Client: The target is a (2Fe-2S) ferredoxin domain-containing protein from Archangiaceae.

Target sequence: MSDARPVRPPWKSGFVLVCKKCSGNKNLDLRKWLERRLEAEGHDDEVKVLKVSCMDICPKGRVMAVVPPGPEGSPGGCYAVDPLHEREDFYRRVLKLLPEDHPKTH

Starting nanobody, numbered sequentially: QVKLEESGGGLVQAGGSLRLSCAASGSIDSIELIGWFRQAPGKEREFVADIIWSDGSTYYADSVKGRFTIYRDNYKNTVYLQMNSLKPEDTAVYYCNALDSETEGQYWGQGTQVTVSS

Structure prediction before any mutation:
Amino acid sequence: MSDARPVRPPWKSGFVLVCKKCSGNKNLDLRKWLERRLEAEGHDDEVKVLKVSCMDICPKGRVMAVVPPGPEGSPGGCYAVDPLHEREDFYRRVLKLLPEDHPKTH
Amino acid sequence: QVKLEESGGGLVQAGGSLRLSCAASGSIDSIELIGWFRQAPGKEREFVADIIWSDGSTYYADSVKGRFTIYRDNYKNTVYLQMNSLKPEDTAVYYCNALDSETEGQYWGQGTQVTVSS
Repeated sequence: MSDARPVRPPWKSGFVLVCKKCSGNKNLDLRKWLERRLEAEGHDDEVKVLKVSCMDICPKGRVMAVVPPGPEGSPGGCYAVDPLHEREDFYRRVLKLLPEDHPKTH
Repeated sequence: QVKLEESGGGLVQAGGSLRLSCAASGSIDSIELIGWFRQAPGKEREFVADIIWSDGSTYYADSVKGRFTIYRDNYKNTVYLQMNSLKPEDTAVYYCNALDSETEGQYWGQGTQVTVSS
């Protein structure tokens, strides 16, 4: 009998799921922005941004995103993000996936 | 393709001011956002401020709110960063960055050095 084989994930610290089909992306592509922000600040091998095509919820003008529970018991969550006005606050939440030895923003 | 060129960096005493410029050229019609990052020696690059091309809305890092102002000049396709009340902690290479709607990539300028002496 064969079992599923465990593999190492392509991220060191976590991932974020971002809906590619939500209408909020037409204002500013949240997946692209988030991925590039992580890269710009040196976190692109720690946290991966993964796109999904449907989360059954597409709030108008917003983008659905999921942050899994963090490595230290952070509960994670499901968020409806306004890419124009809420992207920086959402990024700060994504940074909570990083280990405690990273610089804190506050 | 978008090309970015920064200018306006220099040496200034604490409490002083500088204005950085980022001139955009090339395929500029598809720009979604232009912003500034900075990197001090031995530290990771960090966000400073950005401006959304479509509606002019802005965001600032907490460390610069109330001291820095980002704005654009539509006629020159240039984004400015007015930096007031400068502190030694603002010493860094400042980079202009752009996202556009037609590519997966982002564009960086070469950087301009800002040095704030105490």

Consultant: All structures and binding effects here are computed predictions, not measurements.

Client: The first variant is I52Y/S101E/G105E. The binder's Ile52, in CDR2, packs against target Leu28, Leu84 and Arg87. In CDR3, Ser101 grazes target Lys32 and Gly105 has no steady contact. Which way does affinity move?

Consultant: Sharply downward, in the prediction, and no reliable pose emerges. Tyrosine may crowd the leucines, or a glutamate may disturb CDR3, but the three mutations cannot be separated.

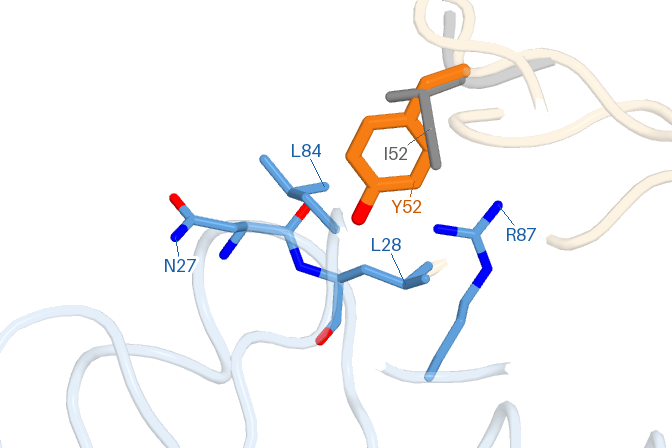
I52Y on the earlier pose near target Leu28, Leu84 and Arg87, with the old side chain gray, the new one orange and target residues blue. Only one of the repeated predictions is pictured each time, with dashes for its possible hydrogen bonds; the text follows the consensus of the predictions, so the two can differ.

Client: The binder's Glu32, in CDR1, touches target Leu28. Its Tyr59, in CDR2, packs against target His85, Arg87 and Glu88 and hydrogen-bonds to the His85 backbone. Its Glu104, in CDR3, forms a salt bridge with target Arg31. With E32N/Y59H/E104W, does it hold on differently?

Consultant: Yes, its predicted hold is far weaker, with no dependable placement. Tryptophan cannot replace the charge pairing with Arg31, which may contribute.

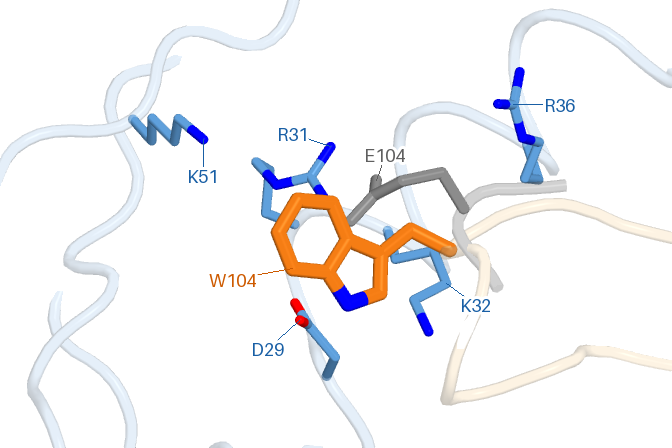
E104W on the earlier pose near target Arg31, Lys32 and Arg36.

Client: The binder's Gln106, in CDR3, rests against target Arg36. Is Q106D a poorer binder than the best design so far?

Consultant: No, it is predicted to be about equivalent. Asp106 still touches Arg36 but sits near the like-charged target Glu39, and the binder's Tyr59 loses its contacts with target His85. Any attraction to the arginine may be offset by repulsion. We keep the starting design.

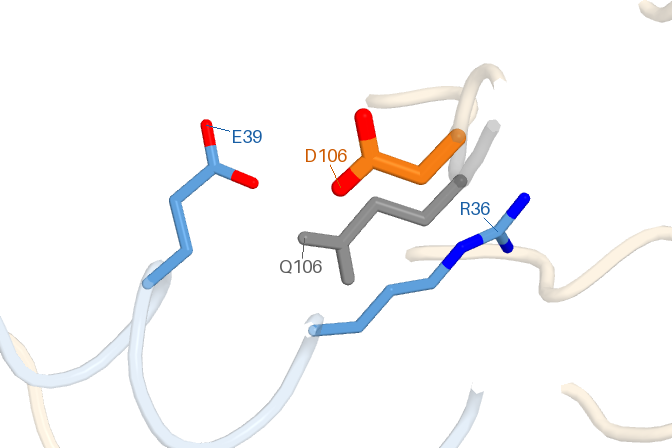
Q106D with target Arg36 and Glu39.

Client: The binder's Asp50, in CDR2, pairs with target Arg87, close to the acidic Glu88. Its Tyr59 bonds to the target His85 backbone, and its Asp100, in CDR3, makes a backbone hydrogen bond with target Lys32. In which direction does D50S/Y59F/D100E push binding?

Consultant: Steeply downward, as modelled, leaving no trustworthy pose. Serine removes the charge facing Arg87 and phenylalanine removes a hydroxyl; either could matter, as could the longer residue at 100.

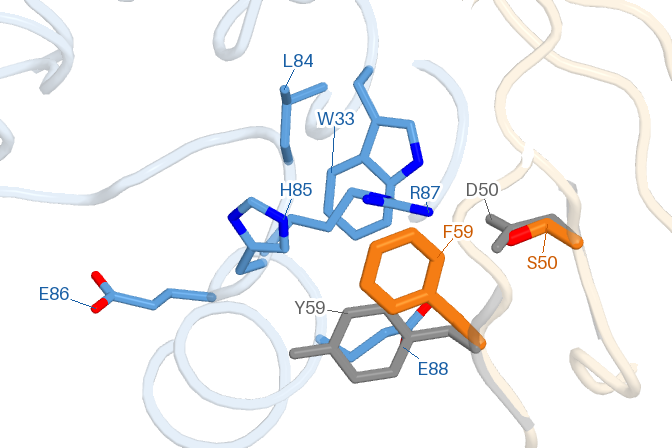
Y59F and D50S on the earlier pose near target His85, Arg87 and Glu88.

Client: The binder's Asp29, in CDR1, has no steady contact, while Ile52 lies against target Leu28, Leu84 and Arg87, and Gln106 against target Arg36. What does D29S/I52S/Q106E do?

Consultant: It greatly weakens predicted binding, and the pose becomes uncertain. Since position 106 tolerates aspartate, I suspect the loss of nonpolar packing at 52, though nothing isolates it.

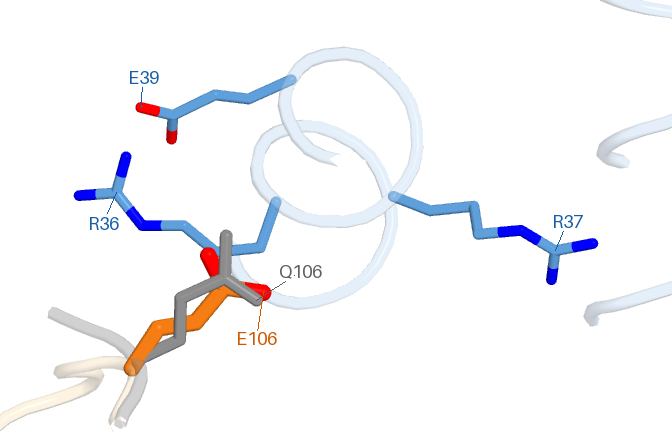
Q106E on the earlier pose near target Arg36, Arg37 and Glu39.

Client: Explain what Y59K/L99F/E104F does. The binder's Tyr59 lies against target His85, Arg87 and Glu88; Leu99, in CDR3, packs against target Trp33 and Arg36; and Glu104 pairs with target Arg31.

Consultant: It severely impairs computed binding, with no convincing complex. Possible causes include a positive charge beside Arg87, crowding at Trp33 and the lost salt bridge.

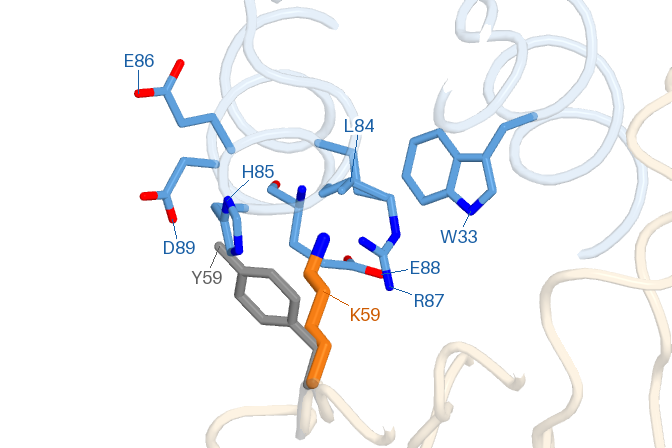
Y59K on the earlier pose near target His85, Arg87 and Glu88.

Client: The binder's Asn97, at the base of CDR3, has no steady target contact. Which way does affinity move with N97D?

Consultant: Strongly upward, by prediction. Asp97 forms a salt bridge with target Arg36. The binder's Ala98 gains a backbone hydrogen bond to that arginine, Leu99 reaches target Leu28 as Glu32 leaves it, and Glu104 adds a salt bridge with target Lys32. Aspartate is nearly the same shape as asparagine, so the charge probably anchors CDR3 to this basic helix. This becomes the best design so far.

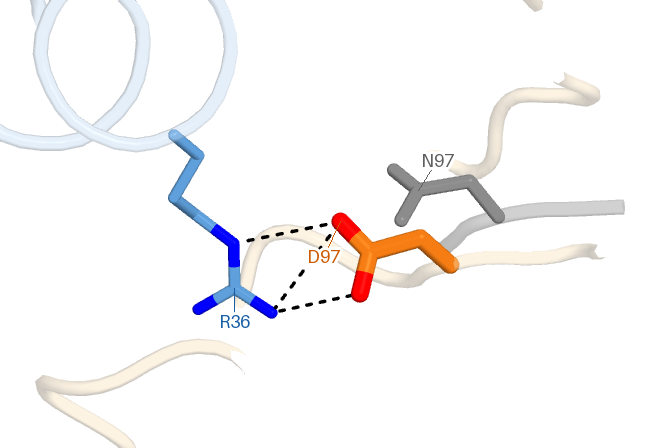
N97D with target Arg36.

Client: In that design, binder Ser101 makes a backbone hydrogen bond with target Lys32, Glu104 pairs with target Arg31 and Lys32 near Glu35, and Gln106 touches target Arg36. Does S101A/E104D/Q106D change its hold?

Consultant: Yes, the predicted hold is much weaker. Yet Ala101 keeps the backbone bond, Asp104 keeps both salt bridges, and Asp106 gains one with Arg36, albeit near target Glu39. The contacts do not explain so large a loss.

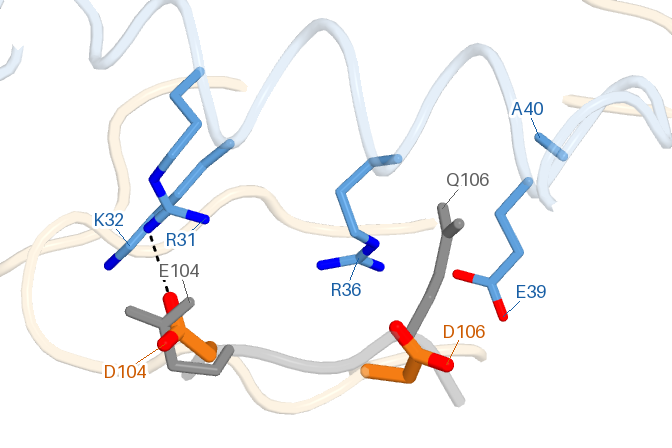
E104D and Q106D with target Arg31, Lys32, Arg36 and Glu39.

Client: The binder's Glu32 now hydrogen-bonds to the backbone of target Asp29, while Asp50 pairs with target Arg87 and Ser101 bonds to target Lys32. Is E32V/D50S/S101I a poorer binder than the best design so far?

Consultant: Yes, far poorer in the prediction, with no settled pose. Both variants carrying D50S fare badly, which suggests the acid matters, but each includes other mutations.

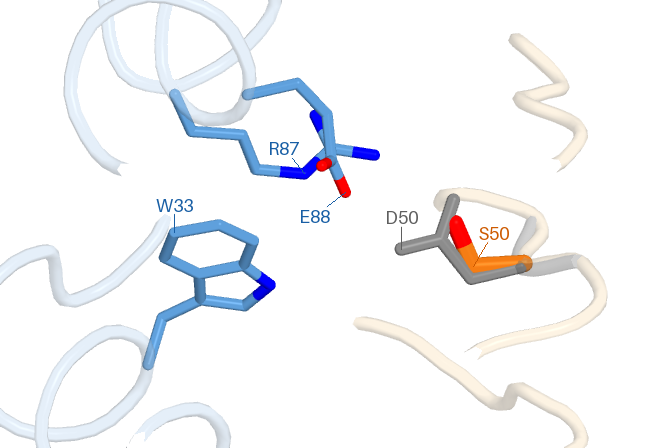
D50S on the earlier pose near target Trp33, Arg87 and Glu88.

Client: The binder's Gly105 now makes a backbone hydrogen bond with target Arg36. In which direction does G105Q push binding?

Consultant: Far downward, as computed, and the model cannot place the binder reliably. This lone mutation suggests that the loop needs glycine's flexibility or has no room for a large side chain here. That also fits the earlier variant containing G105E.

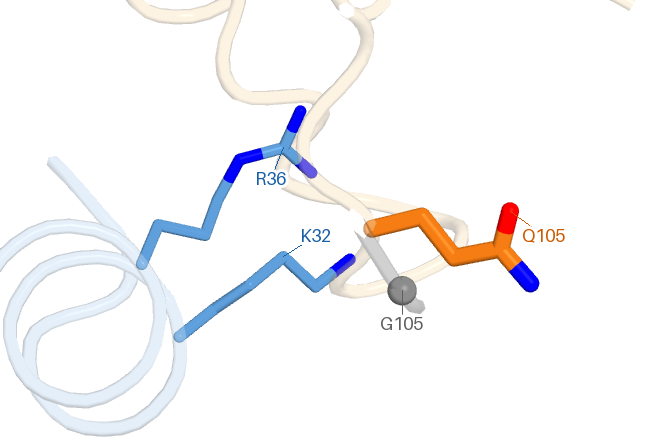
G105Q on the earlier pose near target Lys32 and Arg36.

Client: The binder's Ile52 touches target Leu84, Tyr59 touches target Glu88, and Ser101 bonds to target Lys32. What does I52R/Y59M/S101D do?

Consultant: It weakens predicted binding drastically, and no pose is dependable. Arginine at 52 would put a positive charge near the target's leucines and Arg87, one plausible cause among three.

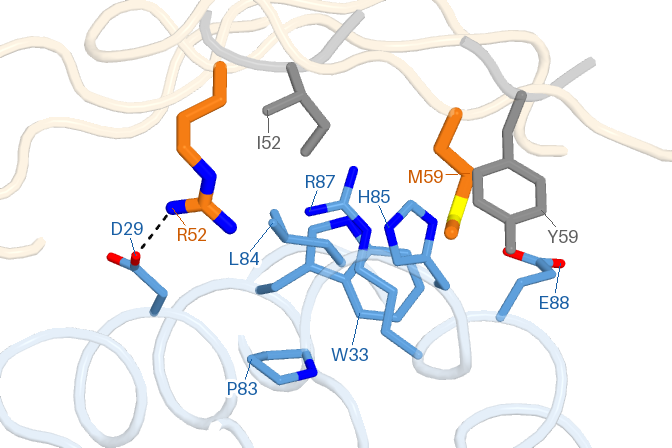
Y59M and I52R with target Leu84, Arg87 and Glu88.

Client: Explain what D50G does. The binder's Asp50 still pairs with target Arg87, beside Glu88.

Consultant: It badly impairs modelled binding, leaving the pose unresolved. This time position 50 changes alone. The salt bridge probably outweighs any repulsion from Glu88, consistent with the serine variants, although glycine may also loosen the binder's strand.

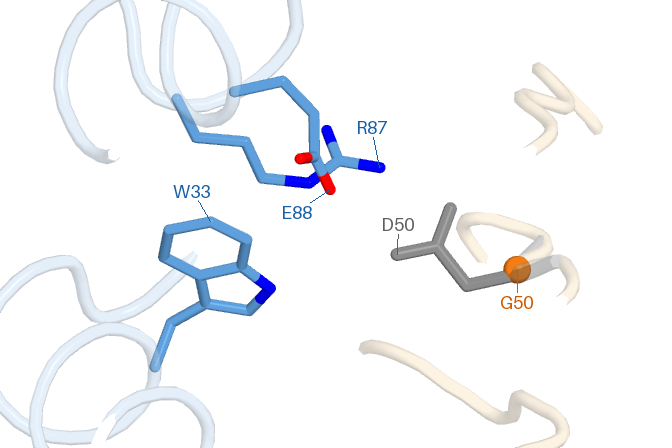
D50G on the earlier pose near target Trp33, Arg87 and Glu88.

Client: The binder's Asp97 and the backbone of Gly105 both engage target Arg36, and Glu104 pairs with target Arg31 and Lys32. Which way does affinity move with D97N/E104L/G105E?

Consultant: Sharply downward, by prediction, without a credible pose. Two acids facing the basic helix disappear, and the glycine is replaced. Earlier single mutations point to both 97 and 105; the share due to 104 is unknown.

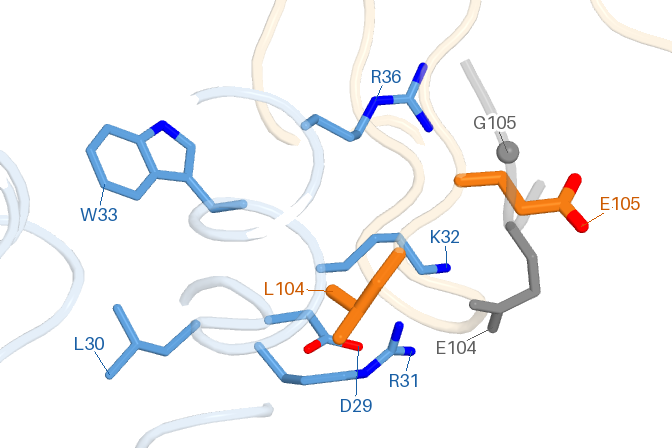
E104L and G105E on the earlier pose near target Arg31, Lys32 and Arg36.

Client: The binder's Asp50 pairs with target Arg87, Glu102 in CDR3 brushes target Lys32, and Gln106 rests on target Arg36. If we swap in D50E/E102N/Q106T, does it hold on differently?

Consultant: Yes, it is predicted to hold on better. Glu50 keeps the Arg87 salt bridge, adds one with Arg36 and hydrogen-bonds to target Trp33. Asn102 and Thr106 touch what their predecessors did. The binder's Leu33 and Phe37 gain contact with Arg36, while Ala98 loses its bond there. Glutamate's extra reach is a likely explanation, though it is not tested alone. All three mutations carry forward.

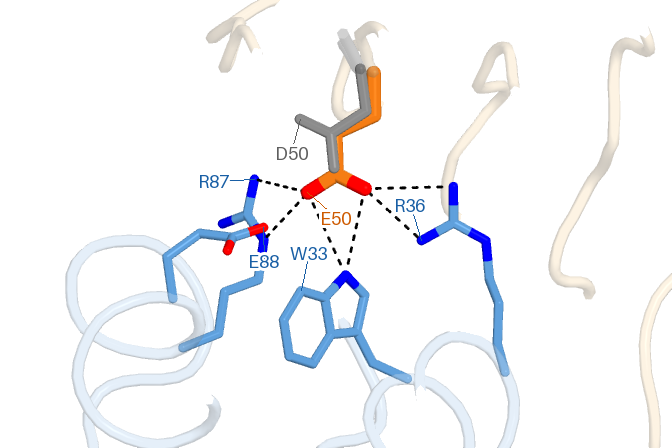
D50E with target Trp33, Arg36, Arg87 and Glu88.

Client: The binder's Glu32 touches target Leu28 and bonds to the target Asp29 backbone. In CDR2, Asp55 grazes target Leu84 and Tyr59 packs against target Glu88. Is E32V/D55L/Y59G a poorer binder than the best design so far?

Consultant: No, it is a better binder in the prediction. Val32 keeps the Leu28 contact, Leu55 packs against target Asn27 and Leu84, and Gly59 only skims target Arg87. The binder's Glu50 now packs against target Trp33, and Asp62 regains a salt bridge with target Arg92. Nonpolar side chains probably suit these loop leucines better than acids do, though the credit cannot be divided. Tyr59 is dispensable in this combination, which becomes the best design so far.

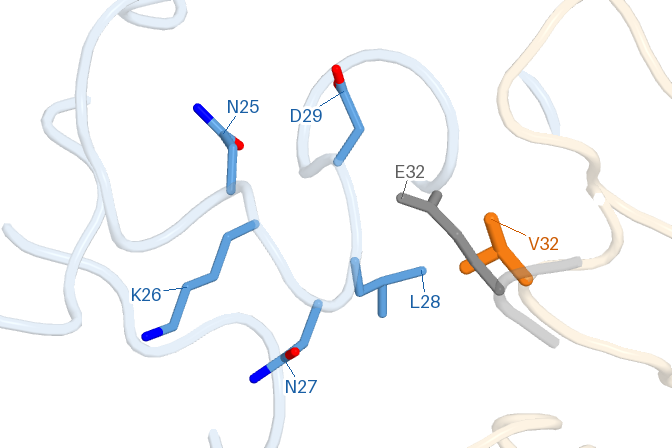
E32V with target Asn27, Leu28 and Asp29.

Client: The binder's Gly35, in CDR1, lightly touches target Arg36. Its Glu50 engages target Trp33, Arg36 and Arg87, and Leu99 packs against target Lys32, Trp33 and Arg36. In which direction does G35W/E50K/L99N push binding?

Consultant: Predicted binding falls steeply, and no firm pose remains. Lysine between two arginines should be repelled, tryptophan may not fit, and asparagine gives up nonpolar packing. Any of these might suffice.

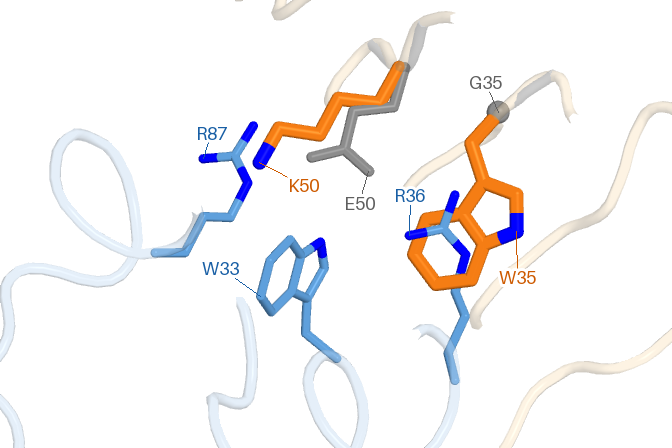
E50K and G35W on the earlier pose near target Trp33, Arg36 and Arg87.

Client: The binder's Leu33, in CDR1, packs against target Leu28. Its Ile52 only brushes target Asn27, Leu28, Leu84 and Arg87, and Asp97 pairs with target Arg36. What does L33E/I52M/D97Q do?

Consultant: It greatly weakens computed binding, with no reliable placement. Losing the acid at 97 is a likely contributor, given the N97D result, and a charge against Leu28 may add to the cost.

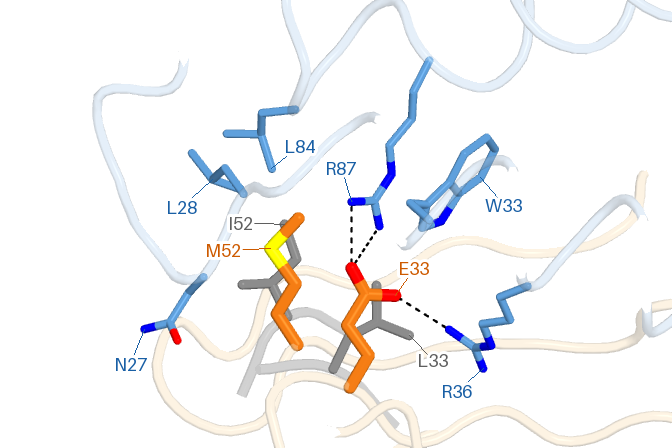
L33E and I52M on the earlier pose near target Leu28, Leu84 and Arg36.

Client: Which design is best overall?

Consultant: The one carrying E32V/D50E/D55L/Y59G/N97D/E102N/Q106T. It is predicted to bind far better than the start, with a confidently modelled interface.

Final sequence: QVKLEESGGGLVQAGGSLRLSCAASGSIDSIVLIGWFRQAPGKEREFVAEIIWSLGSTGYADSVKGRFTIYRDNYKNTVYLQMNSLKPEDTAVYYCDALDSNTEGTYWGQGTQVTVSS

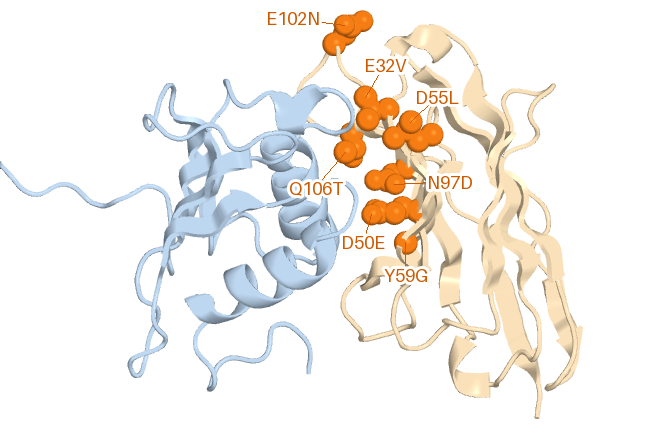
The whole final complex, with the target pale blue, the binder pale orange and the side chains that differ from the start as orange spheres.

Client: What does this target want from a binder?

Consultant: The predictions favor acids placed against its arginines: binder Asp97 at target Arg36, and Glu50 spanning Arg36 and Arg87 beside Trp33. Single mutations support an acid at both positions, and glycine at 105. Binder Glu104 and Asp62 add salt bridges with target Arg31 and Arg92, and the CDR3 backbone bonds to target Lys32.

Around these, the models favor nonpolar side chains, on less direct evidence. Binder Val32 and Leu33 meet target Leu28, Leu55 meets Leu84, and Leu99 lies against Trp33. Framework Phe37, Phe47 and Trp108 cover the target helix around Arg37 and Ala40.

The predictions argue against removing or reversing the charges at binder positions 50 and 97, or adding a large side chain at 105. Replacing Ile52 also looks risky, though it never changes alone. Extra acidity is not favored everywhere: aspartate at 106, near target Glu39, brings no predicted gain.